The target is peptidyl-tRNA hydrolase.

Target sequence: MAALVQYVVLRKDLQTGLGWPLGALIAQACHAATAVIHLHYEHPNTRAYLQQLDSMHKVVLEVADELTLTSLSETLNQAGIDHKLWMEQPENIATCIALRPYVKEEVHKYVKKFKLMK

Starting nanobody binder, numbered sequentially along its chain: DVQLVESGGGLVQAGGSLRLSCAASGFTFSDSTMYWGRQAPGKGREWVSGIGPNGGGAAYASSVKGRFTISRDNAKNTLYLQMNNLKPEDTALYYCARFEFYGGLITSYWGQGTQVTVSS

All structures and binding changes described here come from computer predictions, not laboratory measurements.

Trial 1. What happens to the starting design with Thr33Trp + Tyr35Met in CDR1?

Result: Predicted binding is much weaker, and the starting design remains the running best. Binder Thr33 and Tyr35 originally rest against target Leu18, with the threonine hydrogen-bonding to its backbone and the tyrosine to target Trp20. The variant cannot be placed on the target with confidence. Bulk at 33 or the missing hydroxyl groups could be responsible, but the changes are not tested separately.

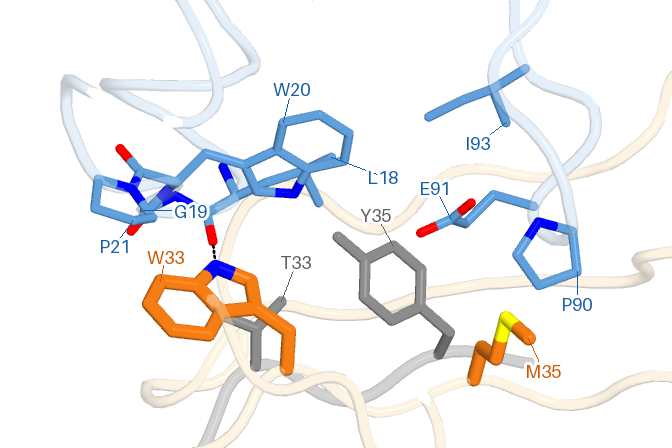
Thr33Trp + Tyr35Met near target Leu18, Trp20 and Glu91, with old side chains in gray, new ones in orange and target residues in blue. Dashes in these pictures mark polar contacts in a single prediction; a bond that most other predictions lack is treated as absent in the text.

Trial 2. How does the binder fare with Tyr35Val in CDR1 + Gly103Asn in CDR3?

Result: It is predicted to bind far worse. Valine cannot make the tyrosine's hydrogen bond to target Trp20, while asparagine adds a side chain where binder Gly103 skims target Pro21, Gly23 and Ala24. No reliable complex emerges, so crowding there is only a possibility.

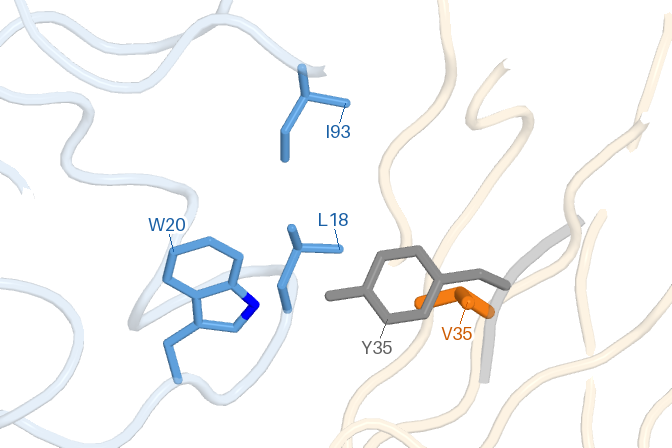
Tyr35Val beside target Leu18, Trp20 and Ile93.

Trial 3. What is the effect of Tyr35Leu in CDR1 + Ile106Met in CDR3?

Result: The pair is predicted to be tolerated, with no clear gain, and is not kept. Binder Met106 lies against target Trp20 and Glu88, as isoleucine does. Binder Leu35 gives up the contacts with target Leu18 and Trp20 and only grazes Ile93. The tyrosine's hydrogen bond therefore seems dispensable, at least alongside Met106.

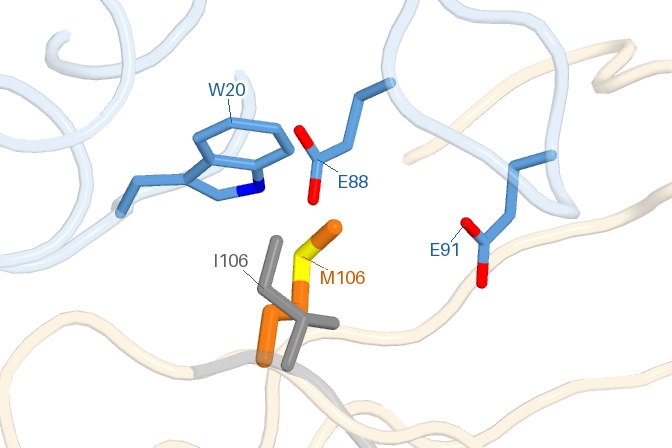
Ile106Met beside target Trp20, Glu88 and Glu91.

Trial 4. What follows from Gly52Trp + Gly57Leu in CDR2?

Result: These changes are expected to hurt. Both binder glycines lightly touch target Gly17, and Gly52 also brushes target Leu18. The variant's position is uncertain, but large side chains plausibly keep CDR2 from approaching this target loop closely.

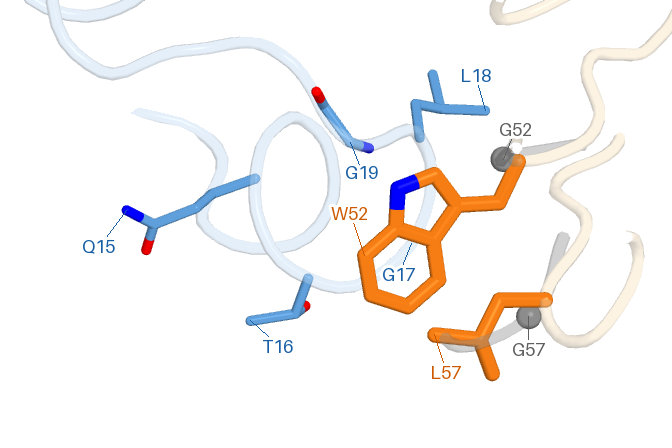
Gly52Trp + Gly57Leu along the target stretch from Gln15 to Gly19.

Trial 5. What does Phe99Leu + Phe101Gly do in CDR3?

Result: It is predicted to diminish binding sharply. In the running best, binder Phe99 packs against target Trp20, Glu91 and Ile93, and binder Phe101 against target Trp20, Pro21 and Ala24. Removing both rings probably strips much of the nonpolar cover from the target tryptophan, although there is no dependable model of the new contacts.

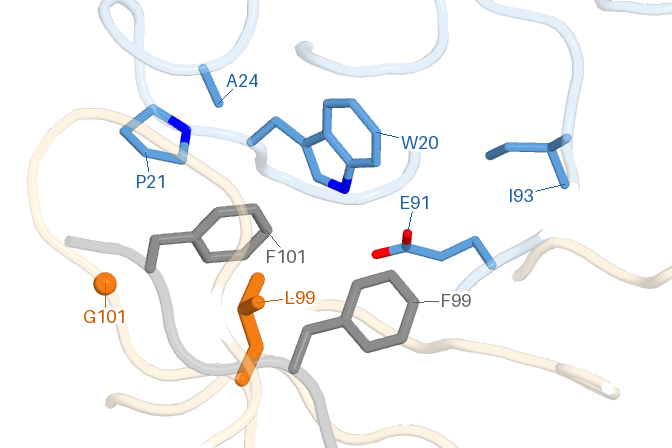
Phe99Leu + Phe101Gly around target Trp20, Pro21, Ala24 and Ile93.

Trial 6. How does Gly50Lys in CDR2 affect the design?

Result: Predicted binding is far weaker. Binder Gly50 makes only glancing contact with target Leu18, and the lysine variant has no convincing bound arrangement. A long, charged side chain probably fits poorly beside that nonpolar leucine. A faint contact need not mean there is room to fill.

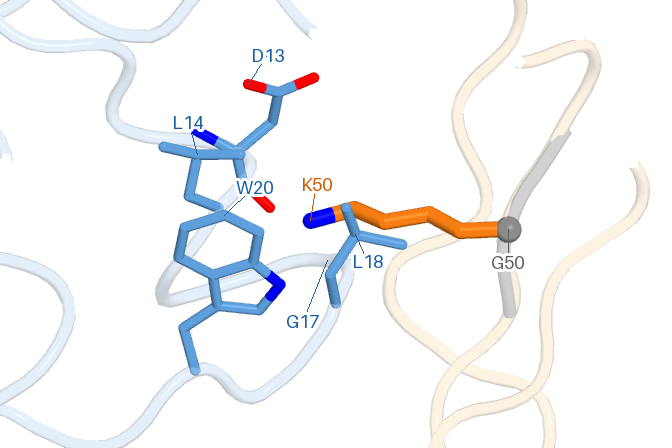
Gly50Lys laid onto the earlier design's pose, near target Asp13, Leu18 and Trp20.

Trial 7. What comes of Ile51Thr in CDR2?

Result: The variant is predicted to bind better and becomes the running best. Binder residue 51, now smaller and more polar, still only brushes target Leu18, and now Gly17 too. The larger differences lie elsewhere. Binder Tyr35 trades its contacts with target Leu18 and Trp20 for packing on Glu91. In the binder framework, Trp47 gains contact with target Leu18 but loses its hydrogen bond to Glu66, and binder Arg45 gains a backbone hydrogen bond with target Asn92. The benefit may be indirect, through a shift in how the binder sits.

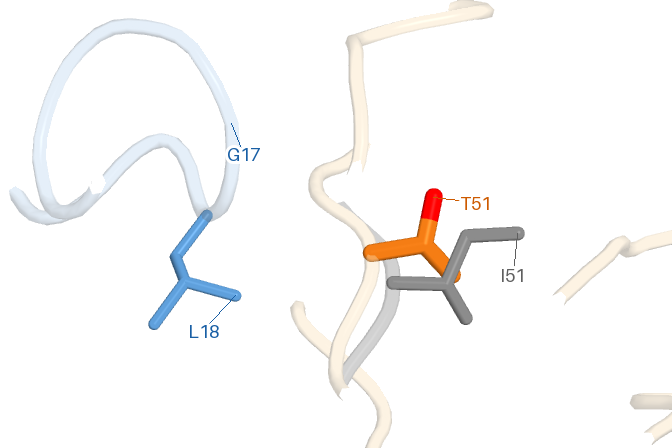
Ile51Thr near target Gly17 and Leu18.

Trial 8. With Thr51 in place, what does Ala59His do in CDR2?

Result: It is predicted to be very damaging. The methyl group of binder Ala59 nestles against target Asp13 and Leu18. With histidine there, the binder has no trustworthy placement, which suggests that the ring is too large for this spot.

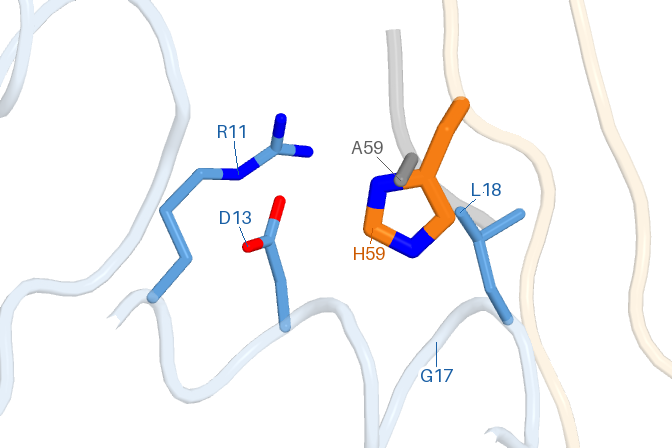
Ala59His beside target Arg11, Asp13 and Leu18.

Trial 9. How does the design respond to Asp31Ser in CDR1?

Result: Predicted binding is essentially unchanged, and the running best keeps Asp31. Neither side chain makes lasting contact with the target, which probably explains why removing the negative charge matters so little.

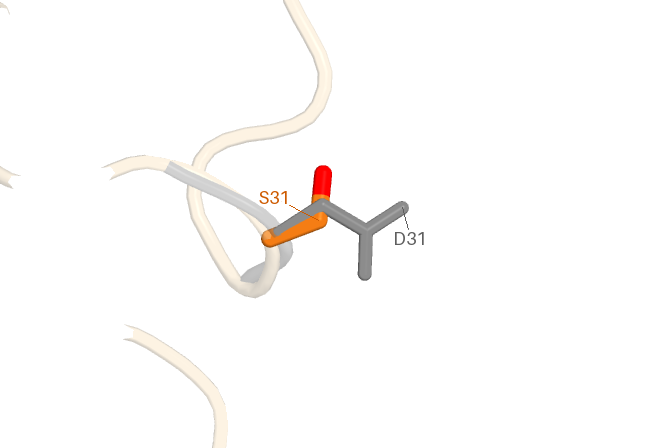
Asp31Ser, with no target residue close enough to be drawn.

Trial 10. What happens with Phe101Leu + Gly103Ala in CDR3?

Result: The design is predicted to bind worse. Where binder Phe101 covers target Trp20, Pro21 and Ala24, leucine merely grazes Pro21. Binder Ala103 loses the glycine's light touch on target Gly23 and Ala24. Binder Tyr35 regains target Leu18 and Trp20, but binder Phe99 and Ser108 stop packing on target Glu91. Losing the broad ring at 101 is a likely cause, though the alanine may contribute.

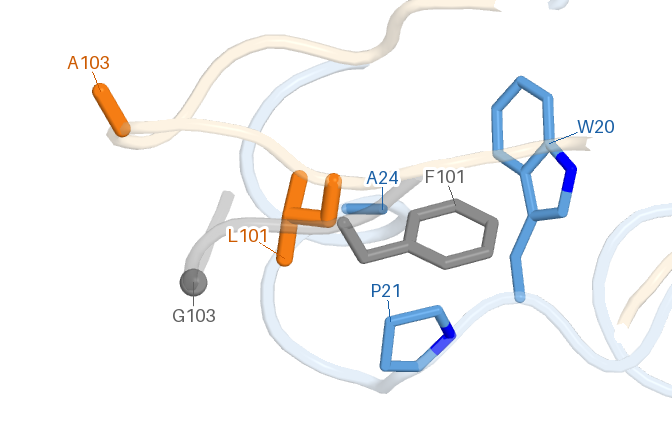
Phe101Leu + Gly103Ala near target Trp20, Pro21 and Ala24.

Trial 11. What is the outcome of Phe99Arg + Ile106Leu in CDR3?

Result: Much weaker binding is predicted. Binder Arg99 forms salt bridges with target Glu88 and Glu91 but lacks the phenylalanine's packing on Trp20 and Ile93. Binder Leu106 loses the isoleucine's hold on target Trp20 and Ala24. Charge pairing apparently fails to repay the lost nonpolar contact, perhaps because charged groups must shed water to meet.

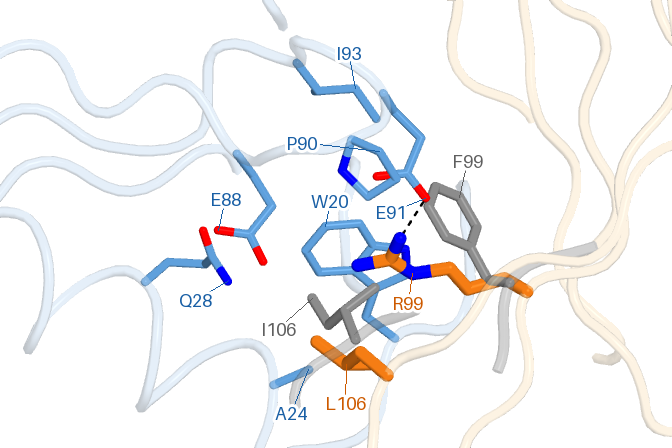
Phe99Arg + Ile106Leu among target Trp20, Ala24, Glu88 and Glu91.

Trial 12. How does Gly55Thr in CDR2 + Phe99Val in CDR3 turn out?

Result: The pair is predicted to boost binding, and both changes join the running best. Neither new residue touches the target steadily, so the packing of binder Phe99 is gone. Meanwhile binder Tyr35 gains packing on target Leu18 and Ile93 and recovers its hydrogen bond to Trp20. Binder Arg45 loses its bond to target Asn92, and binder Ser108 its packing on target Glu91. The smaller valine may let the tyrosine settle in, but neither change can be credited alone.

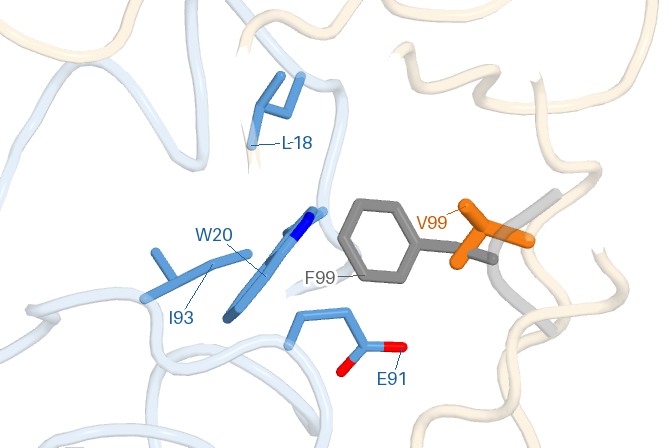
Phe99Val near target Leu18, Trp20, Glu91 and Ile93.

Trial 13. What does Ala58His in CDR2 do to this running best?

Result: It is expected to hurt binding. Alanine and histidine at binder position 58 make the same backbone-to-backbone hydrogen bond with target Gly17, so the contacts do not explain the decline.

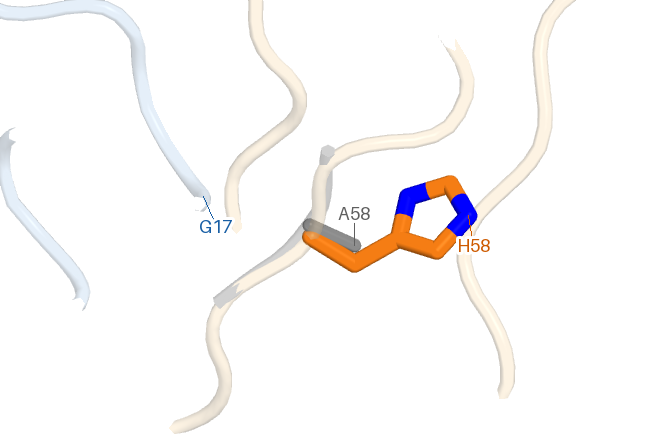
Ala58His beside target Gly17.

Trial 14. What about Gly57Pro, one position earlier in CDR2?

Result: Predicted binding is weaker. Like glycine, binder Pro57 only skims target Thr16 and Gly17. Binder Thr55 now packs against both and hydrogen-bonds to the Gly17 backbone, while binder Ala58 loses its own bond there. Proline restricts the backbone, and this loop may need the freedom of glycine, an idea consistent with trial 4.

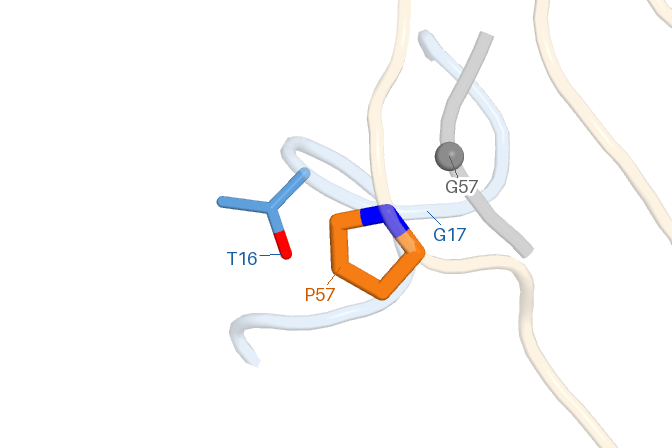
Gly57Pro beside target Thr16 and Gly17.

Trial 15. How does Thr33Gln + Tyr35Ala in CDR1 compare with the running best?

Result: It is predicted to bind much worse. Binder Gln33 brushes target Leu18, Gly19 and Trp20 without the threonine's hydrogen bond to the Leu18 backbone. Binder Ala35 keeps none of the tyrosine's contacts with target Leu18, Trp20, Glu91 and Ile93. The backbone bond between binder Gly52 and target Gly17 also disappears, suggesting a looser grip along this whole target loop.

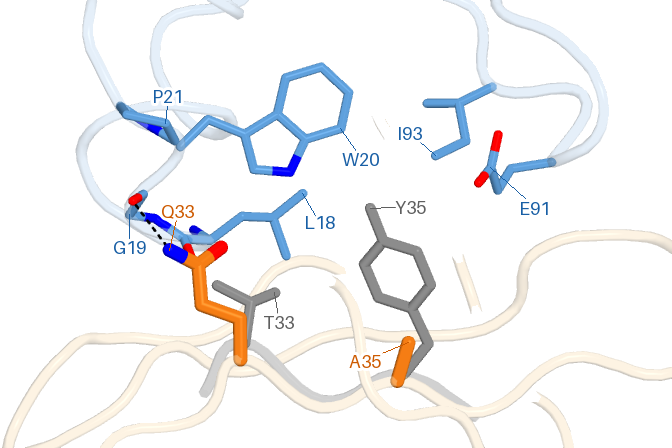
Thr33Gln + Tyr35Ala near target Leu18, Trp20, Glu91 and Ile93.

Trial 16. What follows from Thr33Lys in CDR1 + Ser108Asn in CDR3?

Result: The pair is predicted to be highly damaging. Binder Lys33 lies against target Gly19 instead of bonding to the Leu18 backbone, and binder Asn108 loses the serine's hydrogen bond to target Glu91. Binder Ala58 also loses its bond to target Gly17, and binder Ile106 its packing on target Ala24. Together with trials 1 and 15, this hints that short threonine suits position 33, although each replacement comes with a second change.

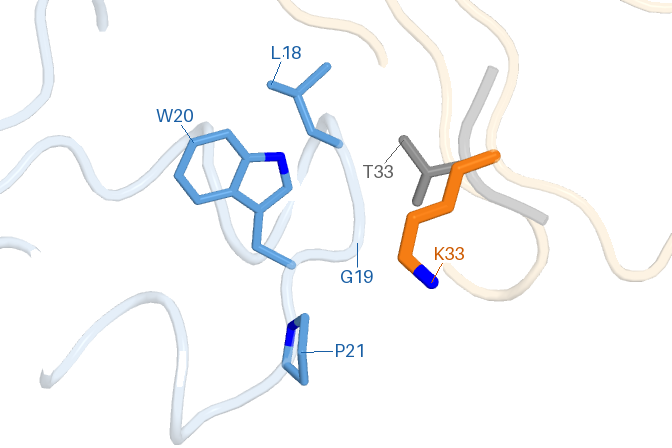
Thr33Lys beside target Leu18, Gly19, Trp20 and Pro21.

Trial 17. What is the effect of Ala58Gly in CDR2 + Ser108Ala in CDR3?

Result: Predicted binding is stronger, making this the running best. Binder positions 58 and 108 give up their hydrogen bonds to target Gly17 and Glu91, respectively, and keep only light contact. Binder Thr33 stops packing on target Leu18 but still bonds to its backbone. In exchange, binder Thr55 settles against target Thr16 and Gly17 and hydrogen-bonds to the Gly17 backbone. Glycine may let the loop reach this arrangement with little strain. Yet the same Thr55 contacts accompany a decline in trial 14, so they cannot be the whole explanation, and Ala108 may contribute.

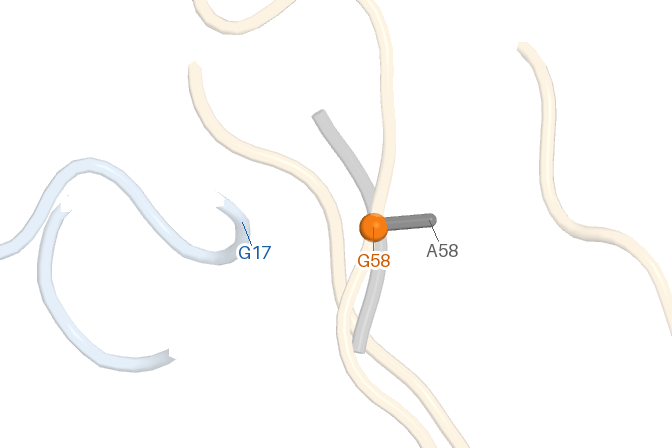
Ala58Gly beside target Gly17.

Trial 18. How does the binder fare with Gly104Leu in CDR3?

Result: The change is predicted to diminish binding. Binder Gly104 lightly touches Gly23, Ala24 and Ala27 on a target helix. Leucine packs against target Gly23, but binder framework residue Trp110 loses its packing on target Glu91. The added bulk may nudge the binder out of position.

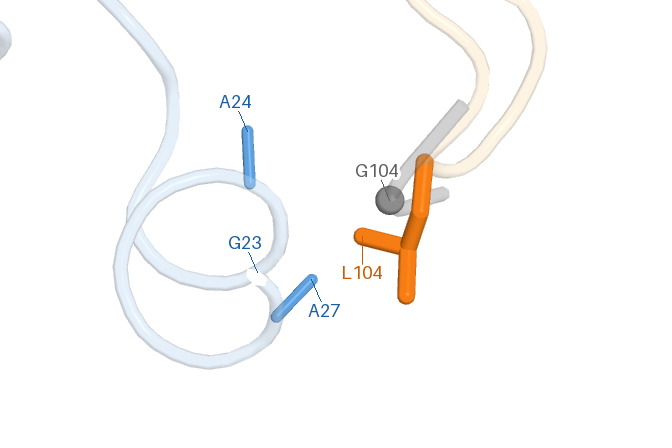
Gly104Leu facing target Gly23, Ala24 and Ala27.

Trial 19. What happens with Thr55Ser in CDR2 + Phe101Asn in CDR3?

Result: This variant is predicted to bind worse. Binder Ser55 retains the contacts with target Gly17 but, lacking threonine's methyl group, no longer packs on Thr16. Binder Asn101 keeps target Pro21 and loses Trp20 and Ala24, and binder Trp110 again comes away from target Glu91. Both changes remove nonpolar surface, so either could account for the loss.

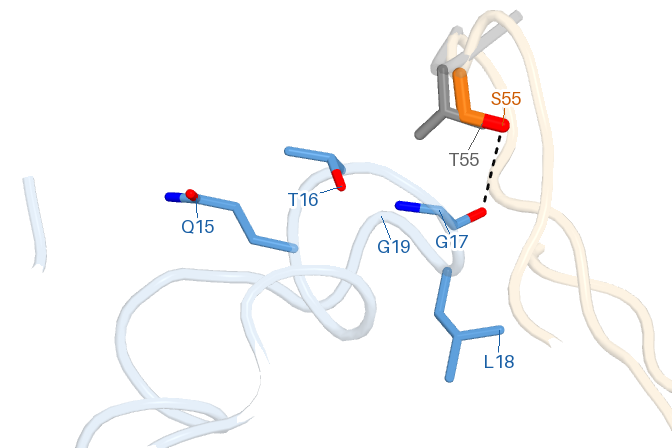
Thr55Ser near target Thr16, Gly17 and Leu18.

The overall best is the design from trial 17, carrying Ile51Thr + Gly55Thr + Ala58Gly + Phe99Val + Ser108Ala. It is predicted to bind far better than the starting design, and its interface is modelled with confidence.

Final sequence: DVQLVESGGGLVQAGGSLRLSCAASGFTFSDSTMYWGRQAPGKGREWVSGTGPNTGGGAYASSVKGRFTISRDNAKNTLYLQMNNLKPEDTALYYCARVEFYGGLITAYWGQGTQVTVSS

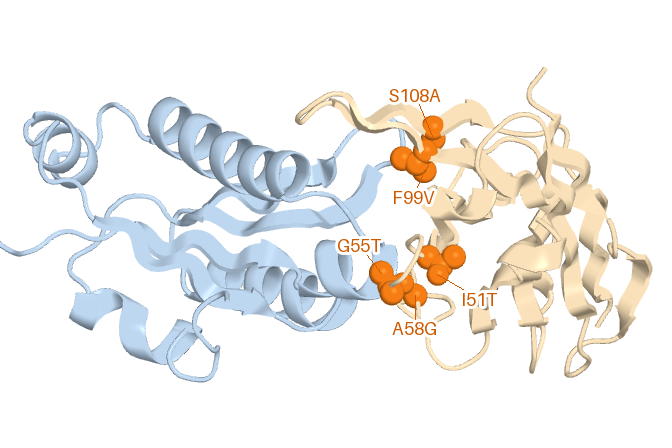
The whole final complex, with the target in pale blue, the binder in pale orange and side chains that differ from the start as orange spheres.

The predictions favor a binder that fits closely around the target stretch from Thr16 to Pro21, hydrogen-bonding to its backbone and covering its nonpolar side chains. Short hydroxyl-bearing residues suit the first job: binder Thr33 bonds to target Leu18 and binder Thr55 to target Gly17, which the backbone of binder Gly52 also engages. Aromatic and branched nonpolar residues suit the second. Binder Phe101 and Ile106 cover target Trp20 and Ala24, while binder Tyr35 and Trp47 cover target Leu18 and Ile93. Tyr35 also hydrogen-bonds to target Trp20, although leucine at 35 is tolerated together with methionine at 106. Further framework contacts, never varied here, pair binder Ser62 with target Glu66 and Leu67, binder Lys65 with target Asp65, and binder Trp110 with target Glu91.

Around these contacts, the predictions favor small binder residues: glycine at 50, 52, 57, 58, 103 and 104, alanine at 59, and threonine at 51. Position 99 can do without its ring and 108 without its hydroxyl, at least in the combinations kept. The changes to avoid are added bulk where the binder loops run close to the target, proline at 57 and, on the evidence of paired changes, longer side chains at 33, loss of the ring at 101, and trading nonpolar packing on target Trp20 for salt bridges.